# Fitting a nanobody to a bacterial MerR HTH family regulatory protein

The nanobody covers a largely helical surface of its target, a bacterial MerR HTH family regulatory protein, where hydrophobic side chains lie among charged ones. All structures and binding effects described here are computed, not measured.

Target: MSTMQTELIIVSEYCQKCHIEPSFIEMLEEGGLINVRTEAGKHYLLVSELPNVERYSRMYYDLSINMEGIDAIHHMLERMDDMRREITSLRKQLLLFREREIEEADW

Starting nanobody: DVQLVESGGGLVQPGGSLRLSCAASESVSSLGFLAWYRQGPGEQRELVAVITPRDITFYADSVKGRFTISRDNAKNMVYLLMSNLRPEDTAVYYCNRLFSGPWGQGTQVTVSS

Backbone model:
Amino acid sequence: MSTMQTELIIVSEYCQKCHIEPSFIEMLEEGGLINVRTEAGKHYLLVSELPNVERYSRMYYDLSINMEGIDAIHHMLERMDDMRREITSLRKQLLLFREREIEEADW
Amino acid sequence: DVQLVESGGGLVQPGGSLRLSCAASESVSSLGFLAWYRQGPGEQRELVAVITPRDITFYADSVKGRFTISRDNAKNMVYLLMSNLRPEDTAVYYCNRLFSGPWGQGTQVTVSS
């Protein structure tokens, strides 16, 4: 019995092993929080999506955060990632500026 | 910046067993999903086994029933116990976070009579 093939896992097998209701996966997909691939009548999760599914599962099952709360947290995390990218870009710009000042200060 | 260093590879006869080790520079309990990959000669790197933060495991079809992934949070280690080894298991084995880079040097496993 296969629970993993390359980058895909069958949703029903994942749910059984992880004690997750299939309806929860459906709610995540309907809310746009994960992508579910359907091939030959079977539903698959990308293995790359599993960290997100685990995170949402802890919020829902362990912390009793409803789907609206999970969606809000998702958007906050996306905004934080955008801010991290901006900080990285600004740090690169500052480094280049400081390198120019050093070269110009050779005078 | 997380460093994962593989070890424990070697030459083994078909049907033999080998345990690979992976030492982490940070706590394995904080790294999330951990995985073993392998790359055979002239092949693409393939996912072999995955362990979740709750110690739930998944395996590629080619190794299911023969390989066991585990971790030891106290020792900051991830393991791959390989049993009933076959020549087709010959590859460089890599430990990493799930679908993350960069890659370490890996550890060579050679199954030959």

Numbering is sequential along each chain, with no antibody scheme, and residues belong to the binder unless marked as the target's.

Initially, Phe33 in CDR1 rests on target Leu50, Pro51 and Glu54. In CDR2, Arg54 forms a salt bridge with target Glu54, while Ile56, Thr57 and Phe58 gather around target Lys17. Framework Leu47 and CDR3 residues Leu98 and Phe99 meet target Val47. This design is the first running best.

## Phe33Leu, Thr57Glu, Phe58Tyr, Leu98Val

Should I prioritize this candidate when choosing binders to make?

Result: No, predicted binding falls sharply.

The substitutions alter contact residues in all three loops, including the Phe58 ring against target Ile9, Tyr14 and Lys17. No reliable pose emerges, and no single substitution can be blamed.

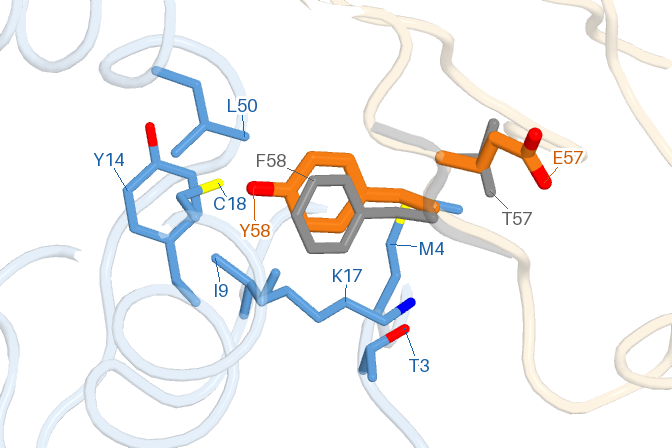
Phe58Tyr and Thr57Glu are overlaid on the earlier pose near target Tyr14 and Lys17, with old side chains gray, new ones orange and target residues blue. These views use one predicted model apiece and draw its polar contacts as dashes; a bond that most other predictions lack is treated as absent in the text.

## Phe33Val

Is Phe33Val an upgrade over the running best?

Result: No, it is a large predicted downgrade.

Phenylalanine spans target Leu50, Pro51 and Glu54, whereas the valine candidate cannot be placed with confidence. With these neighbours, the shorter side chain may leave too much space unfilled.

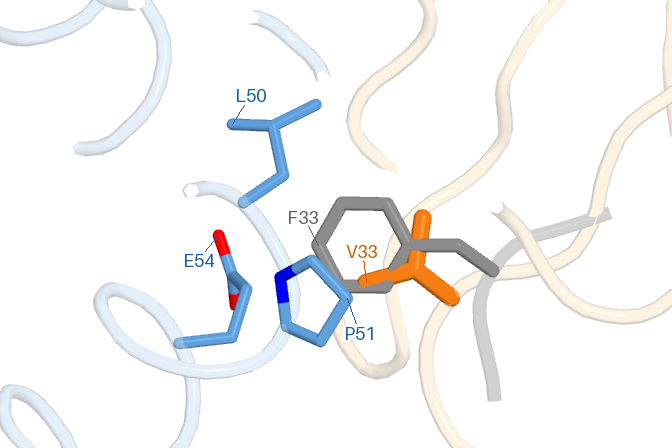
Phe33Val is shown beside target Leu50, Pro51 and Glu54.

## Pro53His, Phe58Ser, Tyr59Lys, Leu98Phe

Is this candidate predicted to improve on the running best?

Result: No, it is a long step backward.

Pro53 and Tyr59 have no stable contacts to lose. Serine removes the ring at 58, and phenylalanine adds bulk where Leu98 meets target Val47 and Pro51. Either could hurt, but the pose is too uncertain to tell.

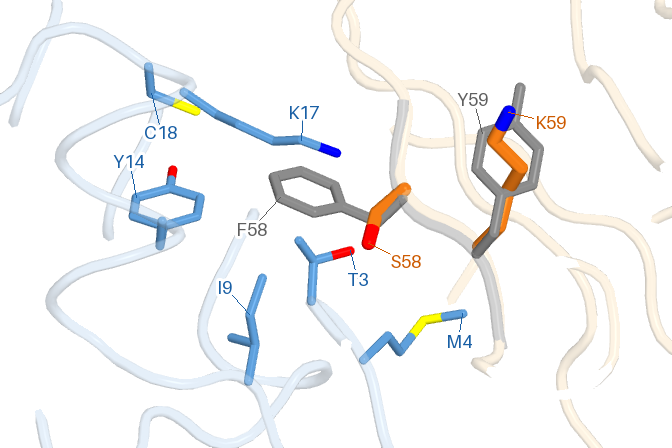
Phe58Ser and Tyr59Lys are overlaid on the earlier pose near target Met4, Ile9 and Tyr14.

## Phe33Val, Thr52Met, Ile56Val, Leu98Ile

What affinity change is expected from these substitutions?

Result: An increase, making this the running best.

Val33 keeps target Leu50 and Pro51 but loses target Glu54. In CDR2, Met52 reaches target Tyr14, Leu50 and Glu54, where threonine has no lasting contact. Val56 stays against target Lys17 and Cys18, and Ile98 adds target Ser48.

Long, flexible methionine may fill space vacated by the ring at 33, which would explain why Phe33Val is tolerated here. The gain nevertheless belongs to the whole set.

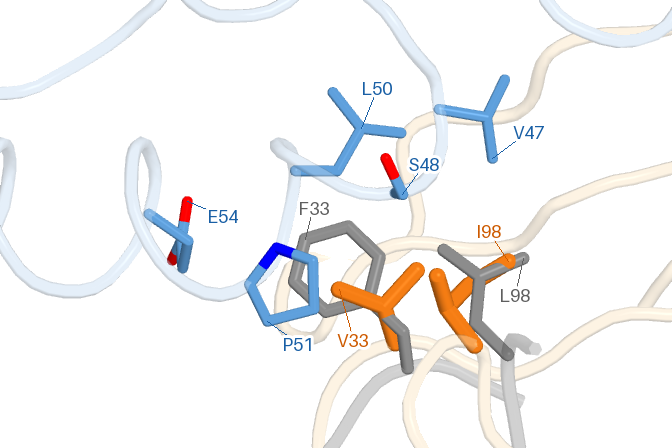
Phe33Val and Leu98Ile are shown with target Val47, Ser48, Leu50 and Pro51.

## Ser29Ala, Met52Thr, Val56Ile, Ile98Leu

How does this combination change affinity?

Result: It is predicted to lower it greatly.

Apart from Ser29Ala, at a noncontacting CDR1 position, this recreates the lone Phe33Val candidate, and again no convincing pose appears. Val33 seems to need support from one or more of Met52, Val56 and Ile98.

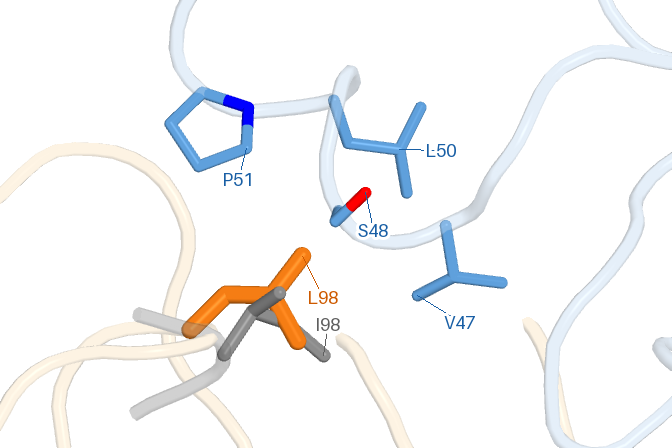
Ile98Leu is shown near target Val47, Ser48 and Pro51.

## Met52Glu, Arg54Met, Val56Pro, Phe58Ile

What verdict does this candidate earn?

Result: Unfavourable; modelled binding goes far down.

Glutamate puts a negative charge where Met52 meets target Leu50 and Glu54, proline constrains the CDR2 backbone, and isoleucine removes a contacting ring. All are plausible costs, though there is no dependable pose to check.

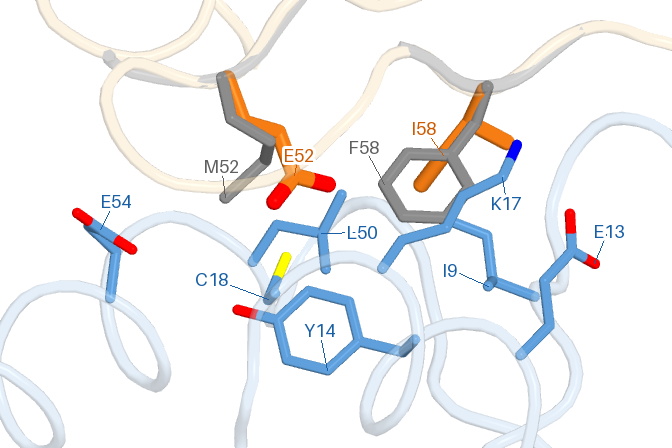
Phe58Ile and Met52Glu are overlaid on the earlier pose near target Tyr14, Leu50 and Glu54.

## Val33Tyr, Arg54Ser, Thr57Asp, Phe58Ile

Does this combination deserve priority?

Result: No, predicted binding falls steeply.

Tyr33 gains a hydrogen bond to target Glu54, Asp57 gains a salt bridge to target Lys17, and the nanobody shifts its framework onto target Thr6. However, Ile58 loses the ring's contacts with target Glu13 and Lys17, and Pro53 leaves target Glu54. The new polar bonds apparently do not compensate.

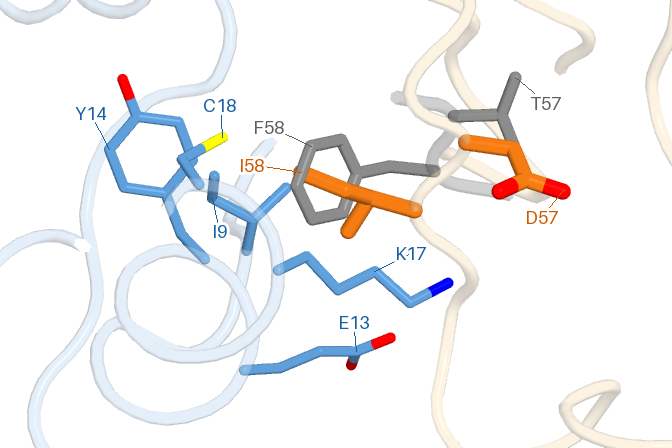
Phe58Ile and Thr57Asp are shown with target Ile9, Glu13, Tyr14 and Lys17.

## Phe58Leu

Is Phe58Leu an upgrade for binding?

Result: No, it is a severe computed downgrade.

Leucine keeps target Ile9 and Lys17 but loses target Glu13 and Tyr14. The pose moves, bringing Arg54 against target Arg58 and Phe99 against target Val47. This isolated substitution suggests that hydrophobicity alone is insufficient at 58, where the broad, flat ring fits better.

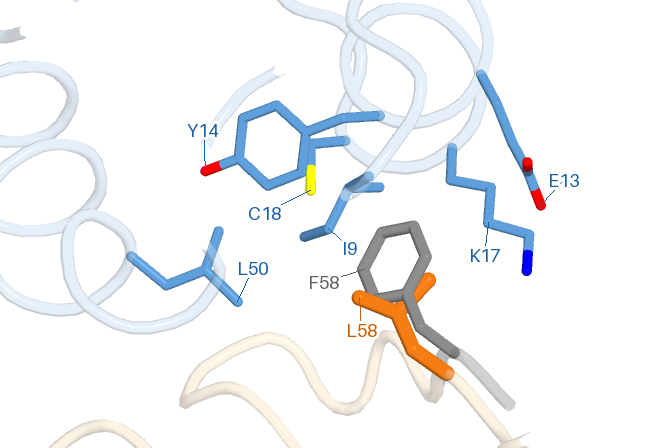
Phe58Leu is shown among target Ile9, Glu13, Tyr14 and Lys17.

## Pro53Trp, Arg54Trp, Phe58Tyr, Ile98Leu

Are these substitutions predicted to be an improvement?

Result: No, they are a major step backward.

Bulky tryptophans replace Pro53, which rests on target Glu54, and Arg54, which lies near target Arg58. The packing residues at 58 and 98 change too. Crowding is possible, but the candidate finds no trustworthy pose.

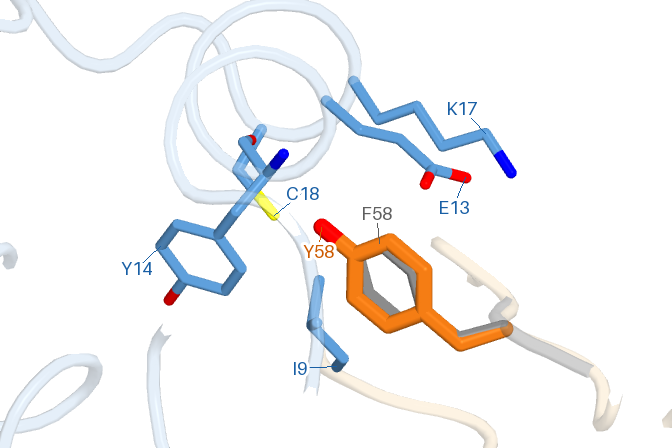
Phe58Tyr is overlaid on the earlier pose near target Ile9, Tyr14 and Lys17.

## Val50Ala, Arg54Met, Phe58Ile, Ile98Tyr

What is the expected affinity change here?

Result: A large decrease.

Val50 in CDR2 only grazes target Val47 and Leu50, and alanine is shorter still. Losing the ring at 58 or adding one at 98 may matter more, but the uncertain placement leaves the cause open.

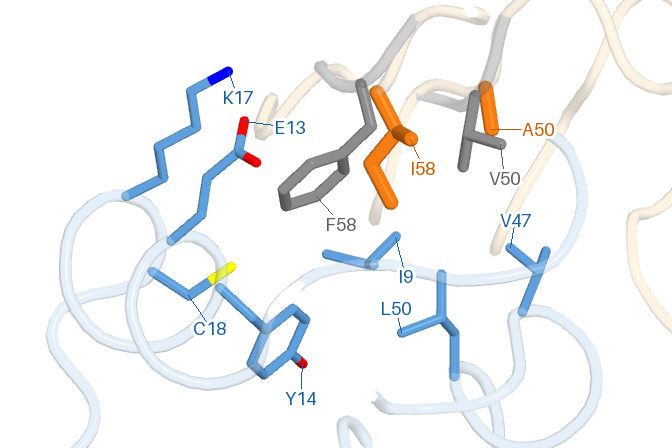
Phe58Ile and Val50Ala are overlaid on the earlier pose near target Tyr14, Val47 and Leu50.

## Arg54Leu

How does Arg54Leu change affinity?

Result: It is predicted to lower it.

In the running best, Arg54 sits near another positive charge, target Arg58. Leucine removes that apparent repulsion but only brushes the same residue. The contacts do not explain the loss; perhaps a hydrophobic side chain is poorly buried here.

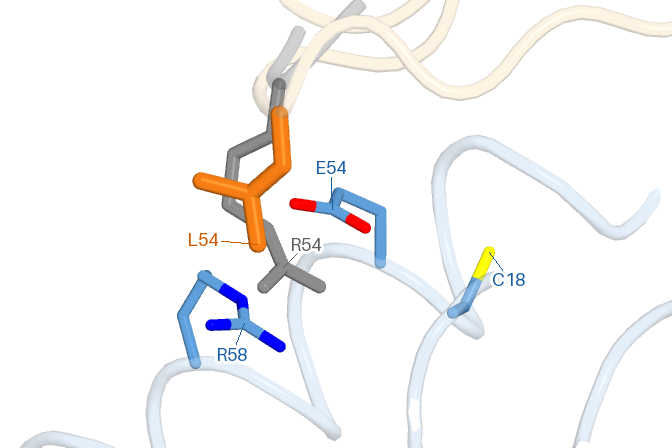
Arg54Leu is shown near target Cys18, Glu54 and Arg58.

## Phe99Asp

What is the verdict on Phe99Asp?

Result: Favourable; predicted binding goes up, and Asp99 joins the running best.

Phenylalanine lies against target Ser48 and Pro51, while aspartate keeps only the serine. Reduced packing does not itself explain a gain, but a compact polar group may suit this spot better than a large hydrophobic ring.

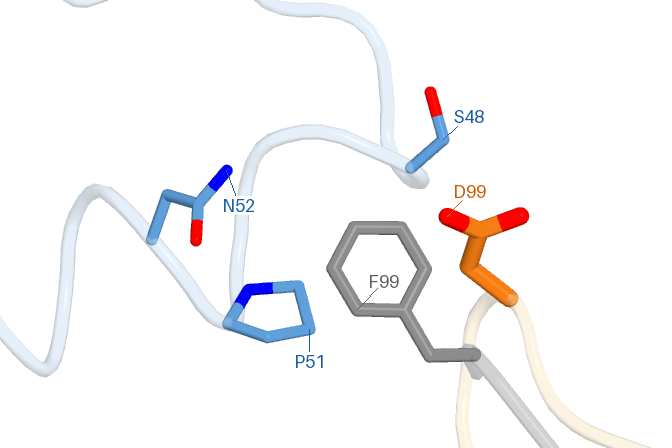
Phe99Asp is shown beside target Ser48, Pro51 and Asn52.

## Pro53Val, Phe58Tyr, Tyr59His, Asp99Gly

Should I put this candidate ahead of the running best?

Result: No, computed binding falls heavily.

Phe58 touches target Ile9, Tyr14, Lys17 and Cys18, but Tyr58 retains only the isoleucine, perhaps because its hydroxyl is hard to accommodate. Val53 makes only glancing contact, and Gly99 lets go of target Ser48, so the losses span both CDR2 and CDR3.

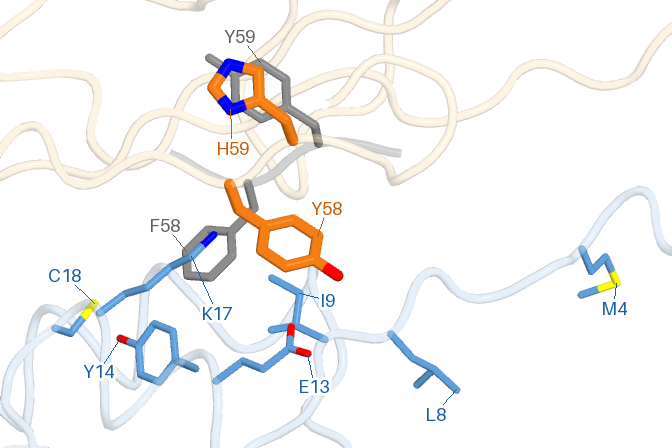
Phe58Tyr and Tyr59His are shown with target Met4, Ile9, Tyr14 and Lys17.

## Arg54Lys, Tyr59Ser, Ile98Asp, Asp99Gly

Is this combination an upgrade?

Result: No, it is a large predicted downgrade.

Ile98 covers target Val47, Ser48 and Pro51, whereas Asp98 merely skims the latter two and Gly99 loses contact. The pose shifts, and Lys64 gains a salt bridge to target Glu13. A charge at 98 probably suits this mostly nonpolar patch poorly, although its effect is not isolated.

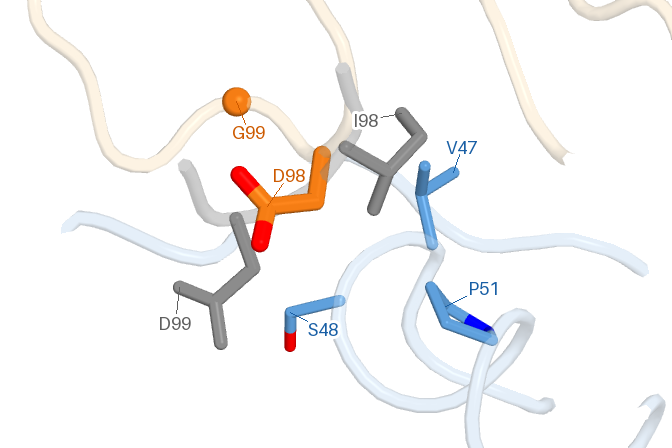
Ile98Asp and Asp99Gly are shown beside target Val47, Ser48 and Pro51.

## Thr57Val, Phe58Arg, Ile98Ala, Asp99Glu

Is this candidate predicted to bind better than the running best?

Result: No, it is a big step backward.

Arginine brings positive charge to a position beside target Lys17, and alanine removes most of the side chain covering target Val47 and Pro51. Both packing sites may suffer, though no clear pose is available.

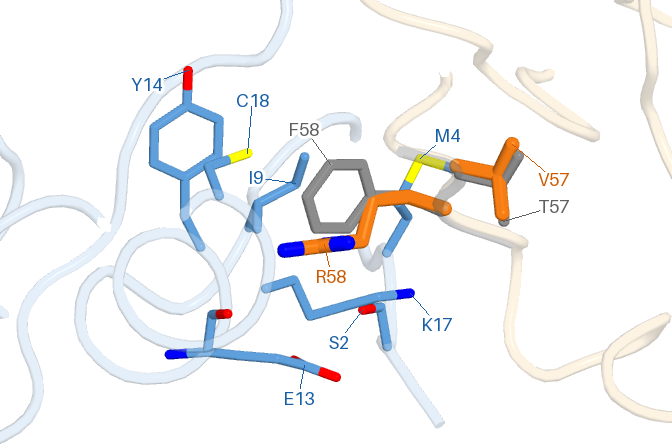
Phe58Arg and Thr57Val are overlaid on the earlier pose near target Glu13, Tyr14 and Lys17.

## Val50Phe, Met52Phe, Phe58Tyr, Tyr59Gly

What affinity change should I expect from this set?

Result: A large predicted decrease.

Rigid rings replace Val50, near target Val47 and Leu50, and Met52, against target Tyr14 and Glu54. Together with Tyr58 they may overfill the interface, while glycine may loosen the backbone. The binding arrangement remains unresolved.

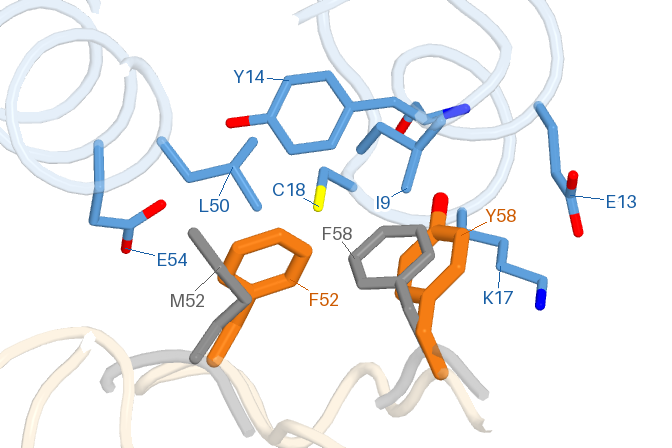
Phe58Tyr and Met52Phe are shown with target Tyr14, Lys17, Leu50 and Glu54.

## Val33Trp, Pro53Arg, Thr57Ser, Tyr59His

How do these substitutions change affinity?

Result: They are expected to lower it sharply.

Trp33 reaches target Tyr14 but gives up target Pro51, and Met52 loses that same tyrosine, suggesting competition for space. Arg53 loses proline's contact with target Glu54, and Ile98 trades target Ser48 for target Leu50. Ser57 preserves the backbone hydrogen bond to target Lys17.

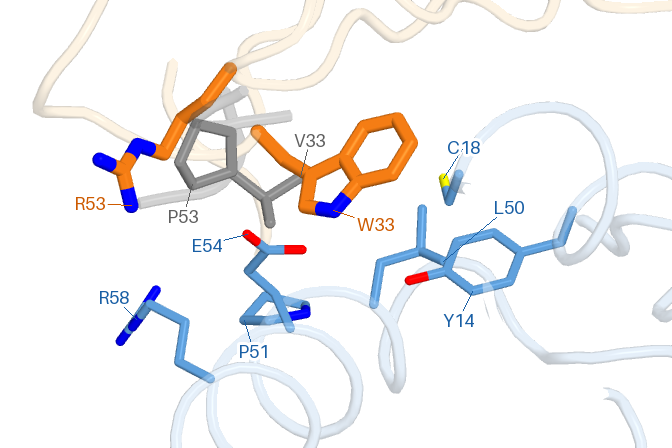
Val33Trp and Pro53Arg are shown near target Tyr14, Leu50, Pro51 and Glu54.

## Leu34Val, Asp55Gly, Thr57Gly, Asp99Asn

What verdict does this combination receive?

Result: Favourable; modelled binding goes up, and this becomes the running best.

Asn99 stays against target Ser48 and adds a hydrogen bond to its backbone. Unlike aspartate, asparagine can donate such bonds, which may contribute to the gain. Positions 34 and 55 have no stable contact before or after, and Gly57 loses the hydrogen bond to target Lys17. Their effects on loop shape cannot be separated from the new bond.

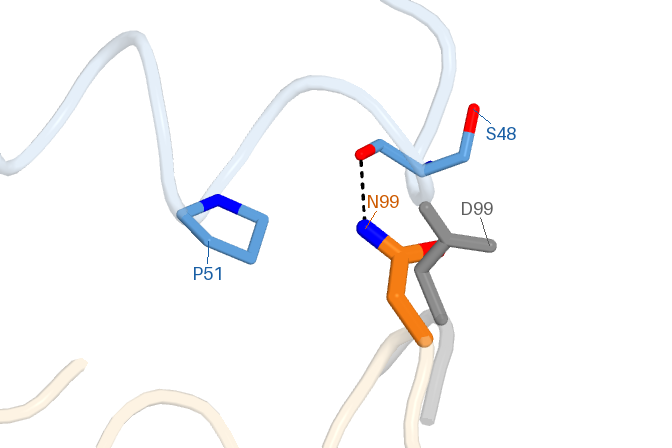
Asp99Asn is shown beside target Ser48 and Pro51.

## Arg54Ser

Should I prioritize Arg54Ser?

Result: There is no particular reason to; predicted binding is about the same, and the running best keeps Arg54.

Serine removes the positive charge near target Arg58 and makes no lasting contact. Arginine thus appears dispensable here, and the earlier loss with leucine may reflect its hydrophobicity or the different surrounding sequence.

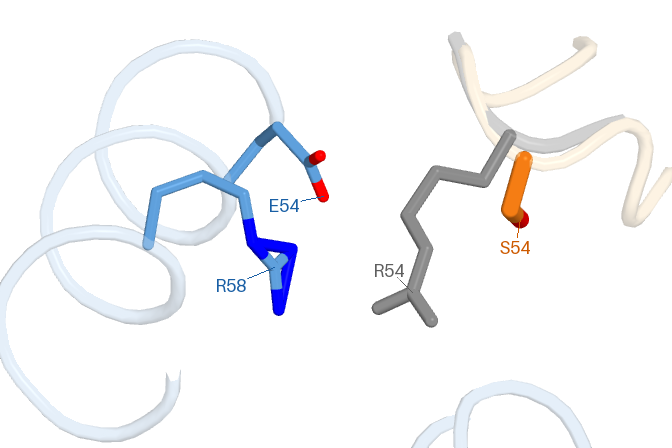
Arg54Ser is shown near target Glu54 and Arg58.

## The overall best design

The best design carries Phe33Val, Leu34Val, Thr52Met, Asp55Gly, Ile56Val, Thr57Gly, Leu98Ile and Phe99Asn. It is predicted to bind far better than the start, with a confidently modelled interface.

Final nanobody: DVQLVESGGGLVQPGGSLRLSCAASESVSSLGVVAWYRQGPGEQRELVAVIMPRGVGFYADSVKGRFTISRDNAKNMVYLLMSNLRPEDTAVYYCNRINSGPWGQGTQVTVSS

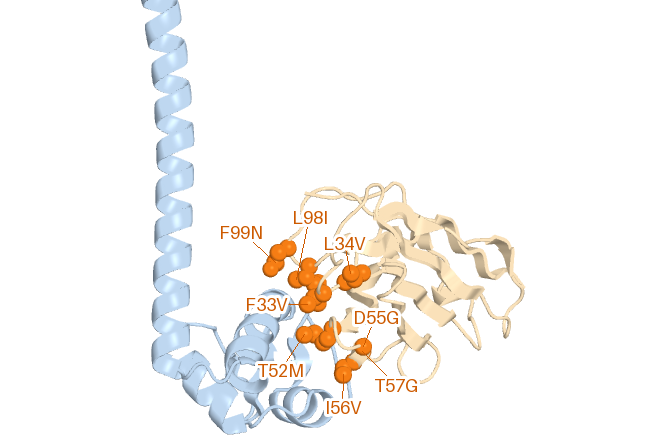
The final complex shows the target in pale blue and the binder in pale orange, with side chains that differ from the start as orange spheres.

## What this target wants from a binder

The predictions favour phenylalanine at 58, against target Met4, Ile9, Glu13, Tyr14, Lys17 and Cys18. Every candidate replacing it fares much worse, although only leucine is tested alone. Nearby, Val56 covers target Lys17 and Cys18, Tyr59 pairs backbones with target Met4, and framework Leu47 meets target Met4, Glu7 and Val47.

Around target Leu50 and Pro51, they favour aliphatic side chains that fit together: small Val33 and Val50, flexible Met52 and branched Ile98, with Pro53 resting on target Glu54. At 99 they favour a compact polar residue, with asparagine able to bond to the backbone of target Ser48. Position 54 accepts arginine or serine.

The predictions argue against leucine at 54 and against shrinking residue 33 without supporting substitutions. More tentatively, because these changes come in groups, they discourage charges at 52 or 98, glycine at 99, and extra rings in the cluster around Met52. New salt bridges do not rescue the candidates that sacrifice this packing.